A tyrosine on one of the target's strands is ringed by nanobody side chains in the starting model, with a tryptophan close by. The target is a glyoxalase/fosfomycin resistance/dioxygenase domain-containing protein from Thermotogae, possibly just one domain of it.

Target sequence: MEIQVATISVSSLERARVFYEEILGFEPDIFYEQTNWQSYKLDGTAGFGIIETPGLKRNRNSDILNFRITGVEELWNRIKDTVEIDTPLETTPYGILKFVIRDPDGFRIGFVEKIEA

Starting nanobody: QVKLEESGGGLVQAGGSLRLSCAASGSTFGTVFMGWFRQAPGKEREFVADIFVAAGITYYADSVKGRFTIYRDNYKNTVYLQMNSLKPEDTAVYYCNAVDQLRSRIYWGQGTQVTVSS

Predicted complex (target, then binder):
């Protein structure tokens, strides 16, 4: 069983593209104008996408997507002053370096890296 | 690769109905949207309808809302376009498409002719 693509709703595609592409550095893949859907290429076969949903209310729940990356601390230092922080950069007892932010609509985005600590 | 095969086109009188079919074959795991576009002679290809495959959410051009219905048969990997209350303006070659996230491509069928006589 594999995830094909995880798609989340956004209130403004233009604003979300700035967030995911320019601030977070996600690599754009397909823009499907007919449905206002933008996909982003991840490593491997799974994808991530955003779709414009008119009337979307700010997300207040605990739903999250966690992205495993290399260079979590580098990303944190680059973006920490420009994004809404949910959970600041921390190291877990099991050697995981992680932080959690919220996108412009309040959806939680986590970044994690396995390290020796 | 995804391969798309349209069928169900033909000649019909105004006010009539047709059902188009688009059978997808090959490696279809990456398909996110399937839909229909059409092209009349001397015009640009235009959007007709789309389906978000996983969620079943449908999208329609304003010119066909209330007359056309897109739906999918997951068992046959086939998308249908039910076209009711057909008008001469609906005369076009109808193309099926599939948006494939895995391959970063949009695939197109060969097209099927729909002709609506007055």
């Amino acid at each position: 069983m594999e995830i094909q693509v995880a798609t989340i709703s956004v209130s403004s595609l233009e604003r979300a593209r700035v967030f995911y592409e320019e601030i977070l550095g996600f690599e754009p893949d397909i823009f499907y104008e007919q449905t206002n859907w933008q996909s982003y290429k991840l490593d491997g076969t799974a994808g991530f996408g955003i779709i414009e949903t008119p009337g979307l209310k700010r997300n207040r729940n605990s739903d999250i997507l966690n992205f495993r990356i290399t260079g979590v601390e580098e990303l944190w230092n680059r973006i920490k002053d420009t994004v809404e922080i949910d959970t600041p950069l921390e190291t877990t007892p099991y050697g995981i370096l992680k932080f959690v932010i919220r996108d412009p609509d309040g959806f939680r985005i986590g970044f994690v890296e396995k390290i020796e600590a | 690769q995804v391969k798309l095969e349209e069928s169900g086109g033909g000649l019909v009188q105004a006010g009539g109905s047709l059902r188009l079919s688009c059978a997808a074959s090959g490696s279809t795991f990456g398909t996110v949207f399937m839909g229909w576009f059409r092209q009349a002679p001397g015009k640009e290809r235009e959007f007709v309808a789309d389906i978000f495959v996983a969620a079943g959410i449908t999208y329609y051009a304003d010119s066909v809302k209330g007359r056309f219905t897109i739906y999918r048969d997951n068992y046959k990997n086939t998308v249908y376009l039910q076209m009711n209350s057909l008008k001469p303006e609906d005369t076009a070659v109808y193309y099926c498409n599939a948006v494939d996230q895995l391959r970063s491509r949009i695939y197109w069928g060969q097209g099927t002719q729909v002709t609506v006589s007055s």

All structures and binding changes here are computed by a model, and none is measured. Numbering runs sequentially along each chain, without an antibody scheme. The tyrosine is target Y32 and the tryptophan is target W37. Every change is made in the binder, on the current lead, which at first is the starting design.

## Mutant 1: F29H+T31H

In CDR1, F29 and T31 hydrogen-bond through the backbone to target Q4, and F29 also packs against it. What do two histidines do here?

Result: Predicted binding is essentially unchanged, and the lead stays. H29 keeps the backbone bond, H31 only grazes Q4, and binder Q101 loses contact with target W37. Neither original side chain seems essential.

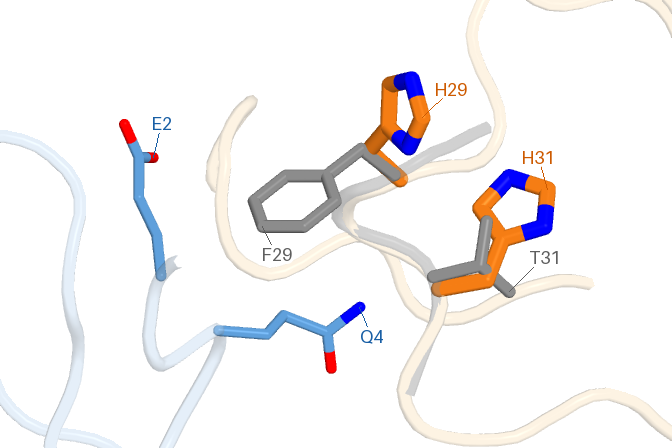
F29H+T31H beside target E2 and Q4, with old side chains gray, new ones orange and target residues blue. The close-ups each come from a single predicted structure, whose polar contacts are dashed; the text follows the consensus of the predictions, so the two can differ.

## Mutant 2: Q101M+L102I

In CDR3, Q101 rests on target W37 and L102 on target T45. How do methionine and isoleucine compare?

Result: The pair reduces predicted binding. The model cannot place this mutant reliably, so its contacts offer no explanation, and neither change can be singled out.

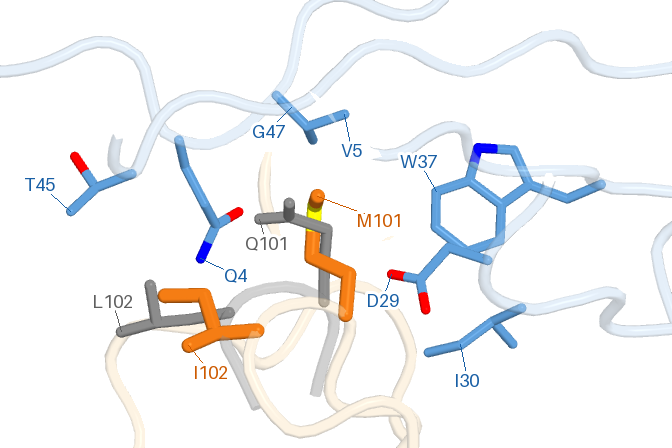
Q101M+L102I with target Q4, V5, D29, I30, W37, T45 and G47.

## Mutant 3: D100E

D100 in CDR3 only brushes target I30. Does lengthening this acid by one carbon matter?

Result: Predicted binding is reduced, and the pose becomes uncertain. With so little direct contact, the aspartate may serve to shape the loop, though that is a guess.

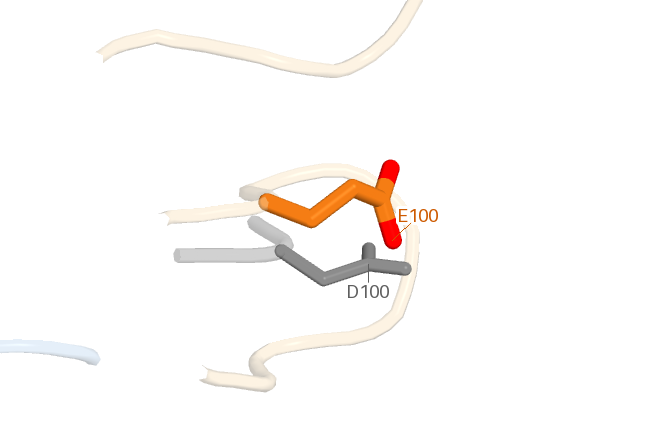
D100E, with no target residue near enough to be drawn.

## Mutant 4: Y59D

Y59 in CDR2 lies against T35, in a target loop. Can aspartate take its place?

Result: Predicted binding is sharply reduced, with no dependable pose. A short, charged side chain probably cannot cover T35 as the broad ring does.

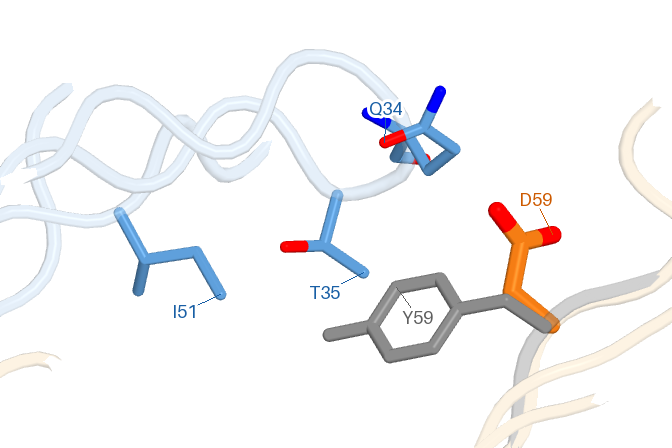
Y59D laid onto the earlier design's pose, with target Q34, T35 and I51.

## Mutant 5: N97D

N97 in CDR3 hydrogen-bonds to target Y32. What happens when its amide becomes an acid of the same shape?

Result: Predicted binding is improved, and N97D enters the current lead. D97 keeps the bond to Y32. A carboxylate is a strong acceptor for a tyrosine hydroxyl, which may explain the gain.

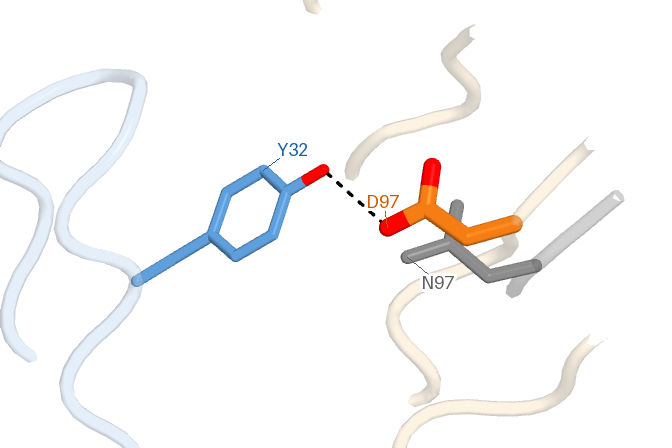
N97D next to target Y32.

## Mutant 6: D97Y

The new D97 hydrogen-bonds to target Y32. How does a tyrosine fare, offering a hydroxyl and a ring?

Result: This change reduces predicted binding. Y97 both bonds to Y32 and packs against it, but binder F33, D50 and I106 lose their packing on target I51, T35 and Y32, respectively. The ring likely crowds its neighbors.

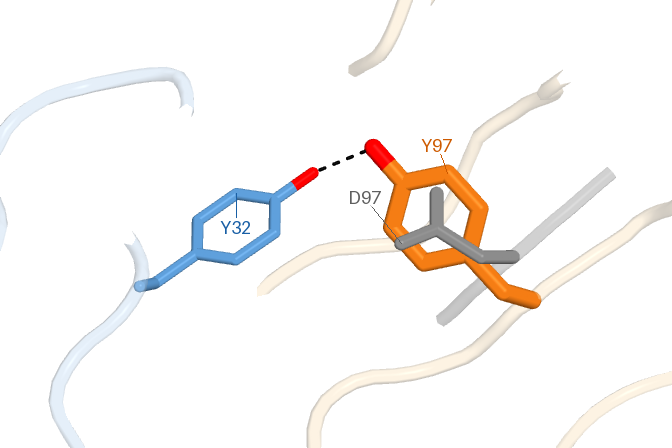
D97Y next to target Y32.

## Mutant 7: T31I

T31 meets target Q4 through a backbone hydrogen bond. What follows from swapping its hydroxyl for an ethyl group?

Result: Predicted binding stays about level, so T31 is kept. Like histidine before it, I31 hardly reaches Q4, which suggests that this bond contributes little.

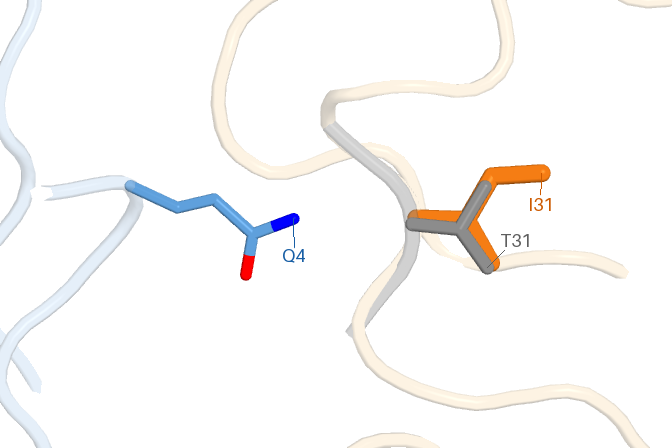
T31I beside target Q4.

## Mutant 8: Q101L

In the current lead, Q101 packs against target V5 and W37. Does leucine suit these nonpolar neighbors?

Result: Predicted binding is greatly reduced, and the model settles on no clear pose. Target D29 and S39 are also nearby, so the spot may call for glutamine's polar tip.

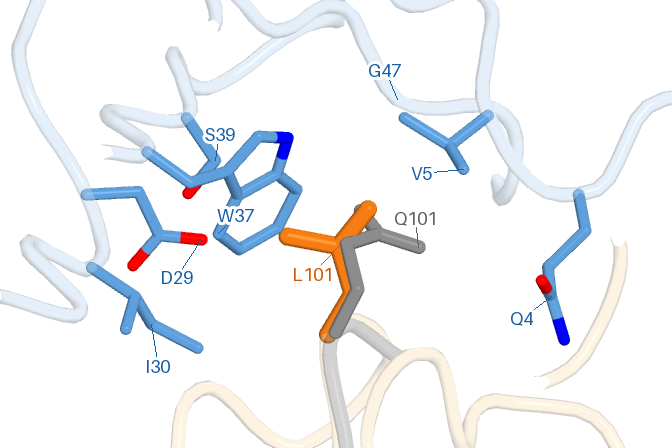
Q101L among target Q4, V5, D29, I30, W37, S39 and G47.

## Mutant 9: I106V

I106 in CDR3 leans on target Y32. What does removing one carbon do?

Result: With valine, predicted binding is reduced. V106 makes no lasting contact with the target, apparently falling short of the ring.

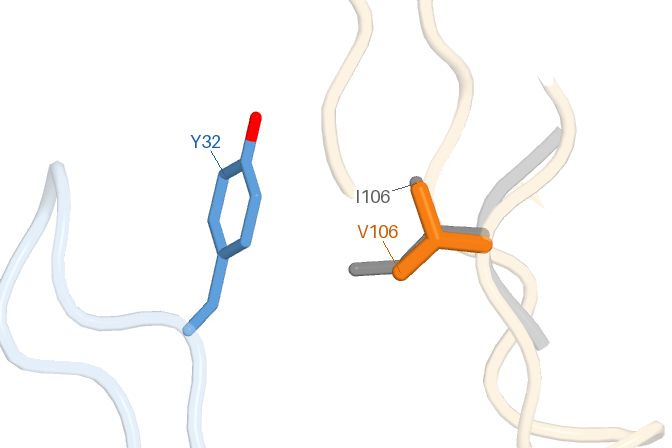
I106V near target Y32.

## Mutant 10: Q101T

Q101 lies against target V5 and W37. Can threonine, polar but shorter, stand in?

Result: The swap reduces predicted binding. T101 touches W37 but no longer V5, and binder F33 loses target I51. Taken with the leucine mutant, this suggests that the position needs both reach and polarity.

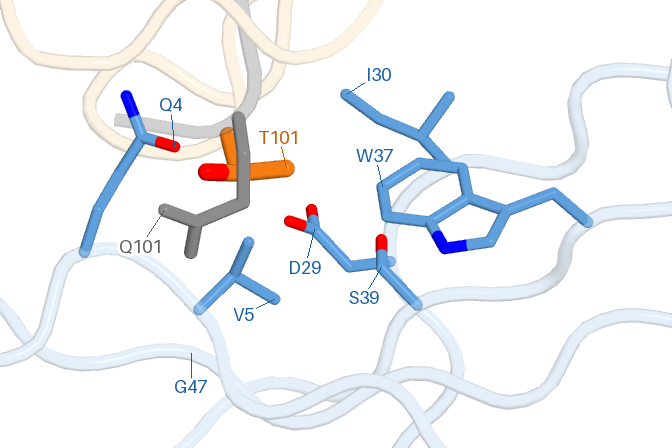
Q101T among target Q4, V5, D29, I30, W37, S39 and G47.

## Mutant 11: V32M

Binder V32, in CDR1, also packs against target V5 and W37. How does a longer, flexible methionine fit?

Result: Predicted binding is reduced. M32 touches the same residues, while binder T31 loses its backbone bond to target Q4. That bond seemed dispensable earlier, so the contacts leave the drop largely unexplained.

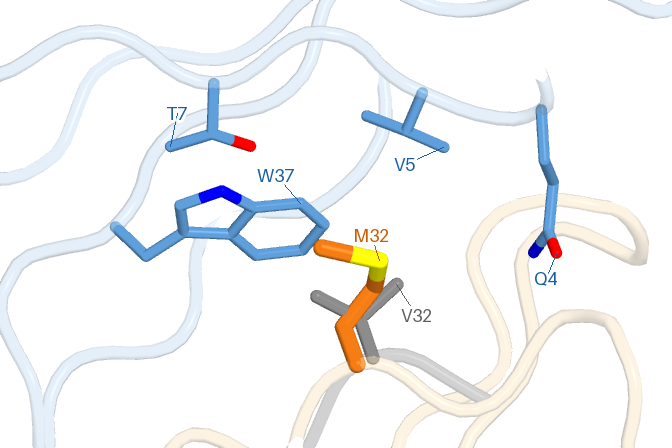
V32M with target Q4, V5, T7 and W37.

## Mutant 12: F33K+Y59L

F33 in CDR1 nestles among target Y32, T35, W37 and I51, while Y59 covers target T35. Can lysine and leucine replace these rings?

Result: Together they cause a steep reduction in predicted binding, and no reliable pose emerges. Putting a charge in F33's largely nonpolar niche is plausibly costly, but Y59L may contribute too.

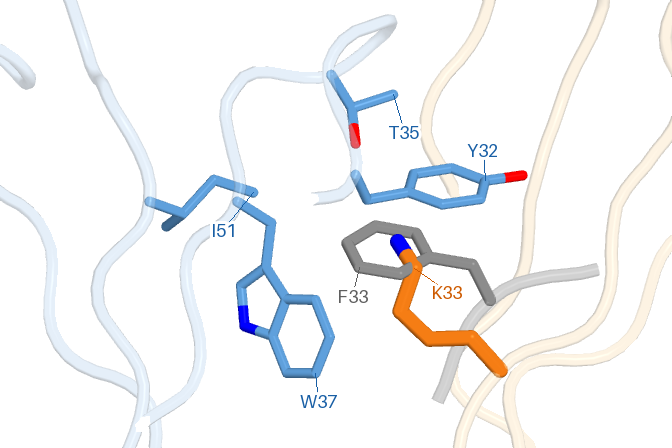
The F33K change with target Y32, T35, W37 and I51.

## Mutant 13: D50T

D50 in CDR2 hydrogen-bonds to target Y32 and packs against both it and T35. What does a neutral threonine do?

Result: Predicted binding is improved, and D50T joins N97D in the current lead. T50 still packs on Y32, although the hydrogen bond and T35 contact are absent here, as is binder F33's contact with target I51. Lost contacts do not explain a gain. Perhaps, with D97 already beside Y32, a second acid is costly to bury.

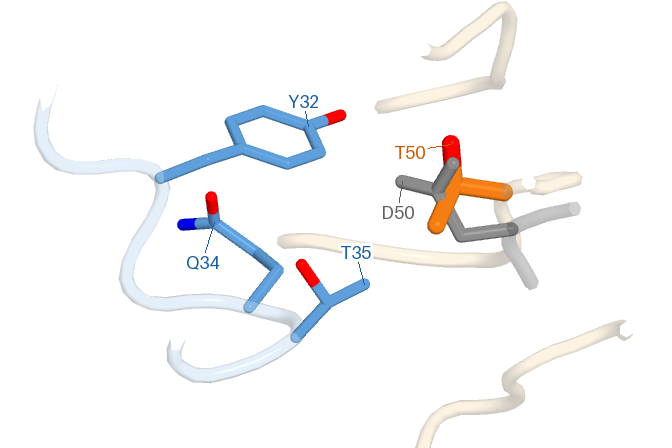
D50T with target Y32, Q34 and T35.

## Mutant 14: F52S+Y59L

In CDR2, F52 rests on target T7 and I51, and Y59 on target T35. How do the smaller serine and leucine perform?

Result: Predicted binding is strongly reduced. L59 still reaches T35 and binder T50 gains a hydrogen bond to target Y32, but S52 has no stable contact. Losing F52's packing is a likely cause, though neither change is tested alone.

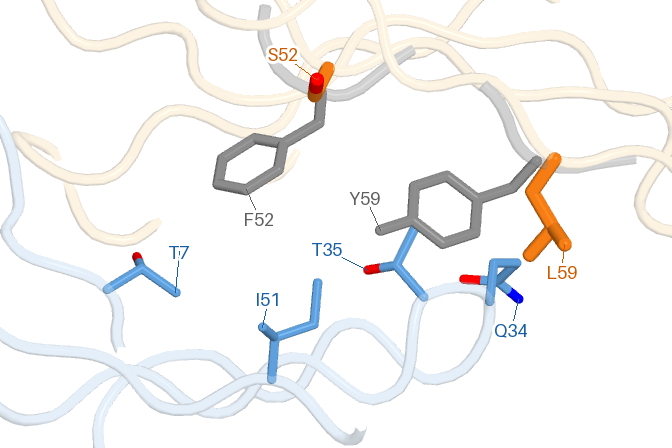
F52S+Y59L with target T7, Q34, T35 and I51.

## Mutant 15: V99I

V99 in CDR3 sits against target I30 and Y32. What does one extra carbon bring?

Result: Isoleucine reduces predicted binding. I99 keeps both contacts and binder T50 gains a hydrogen bond to Y32, but binder I106 no longer packs on that ring. As with D97Y, added bulk seems to displace a neighbor.

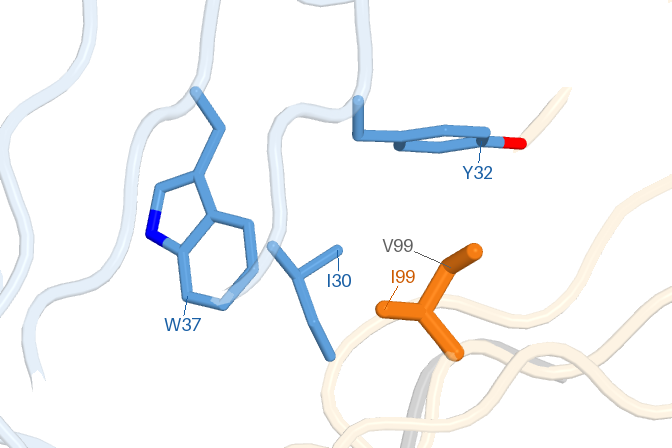
V99I with target I30, Y32 and W37.

## Mutant 16: F29S+L102F

F29 holds target Q4 by a backbone hydrogen bond, and L102 touches target T45. What if the first loses a ring and the second gains one?

Result: Predicted binding is improved, and both changes enter the current lead. S29 keeps the backbone bond, while F102 packs on Q4 as well as T45. Binder V32 regains target V5, and binder Q101 now bonds to target D29 and packs on G47. The new ring may help seat CDR3, but the credit belongs to the pair.

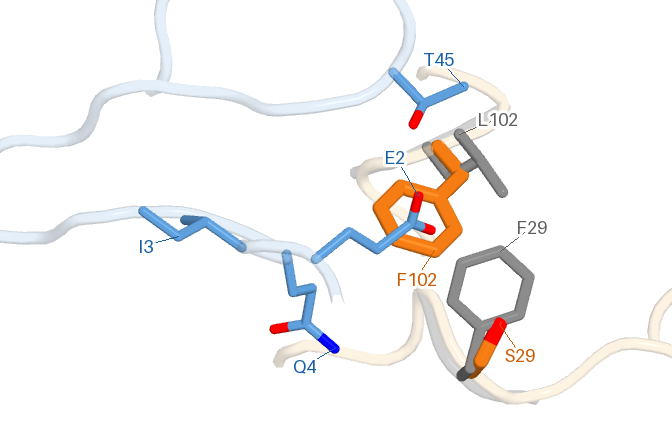
F29S+L102F with target E2, I3, Q4 and T45.

## What this target wants

The best design carries F29S+D50T+N97D+L102F. Its predicted binding is greatly improved over the start, and its interface is modelled with confidence.

Final nanobody: QVKLEESGGGLVQAGGSLRLSCAASGSTSGTVFMGWFRQAPGKEREFVATIFVAAGITYYADSVKGRFTIYRDNYKNTVYLQMNSLKPEDTAVYYCDAVDQFRSRIYWGQGTQVTVSS

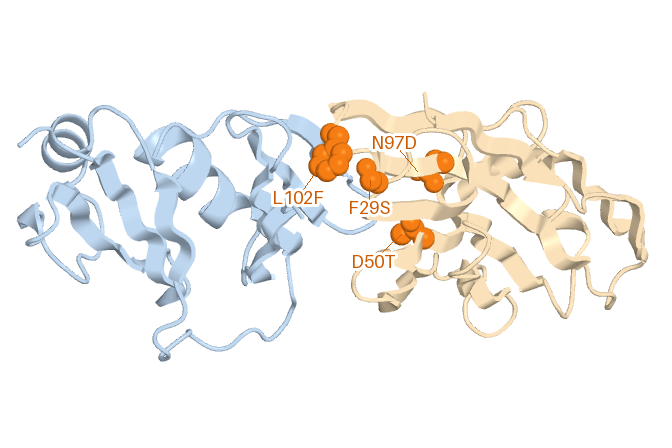
The final complex, target pale blue and binder pale orange, with side chains that differ from the start as orange spheres.

The predictions favor a close fit around target Y32. Binder D97 and T50 both hydrogen-bond to it in the final model, while F33, V99 and I106 pack against it. Size appears to matter: avoid a ring at 97, isoleucine at 99 and valine at 106.

They also favor keeping the binder's aromatic cover, with F33 on target Y32, T35 and W37, F52 on T7 and I51, and Y59 on T35. Every mutant that removes one of these rings has much lower predicted binding, although only Y59 is changed alone. Framework F37 and F47 rest on target Q34 but are untested.

Binder position 101 appears to need glutamine, which in the final model packs on target V5 and G47 and hydrogen-bonds to D29 and S39. Binder S104 adds bonds to target D29 and K41. The model prefers valine to methionine at binder 32, aspartate to glutamate at 100, and F102 paired with S29. Positions 29 and 31, which meet target Q4 through the backbone, look the most tolerant of new side chains.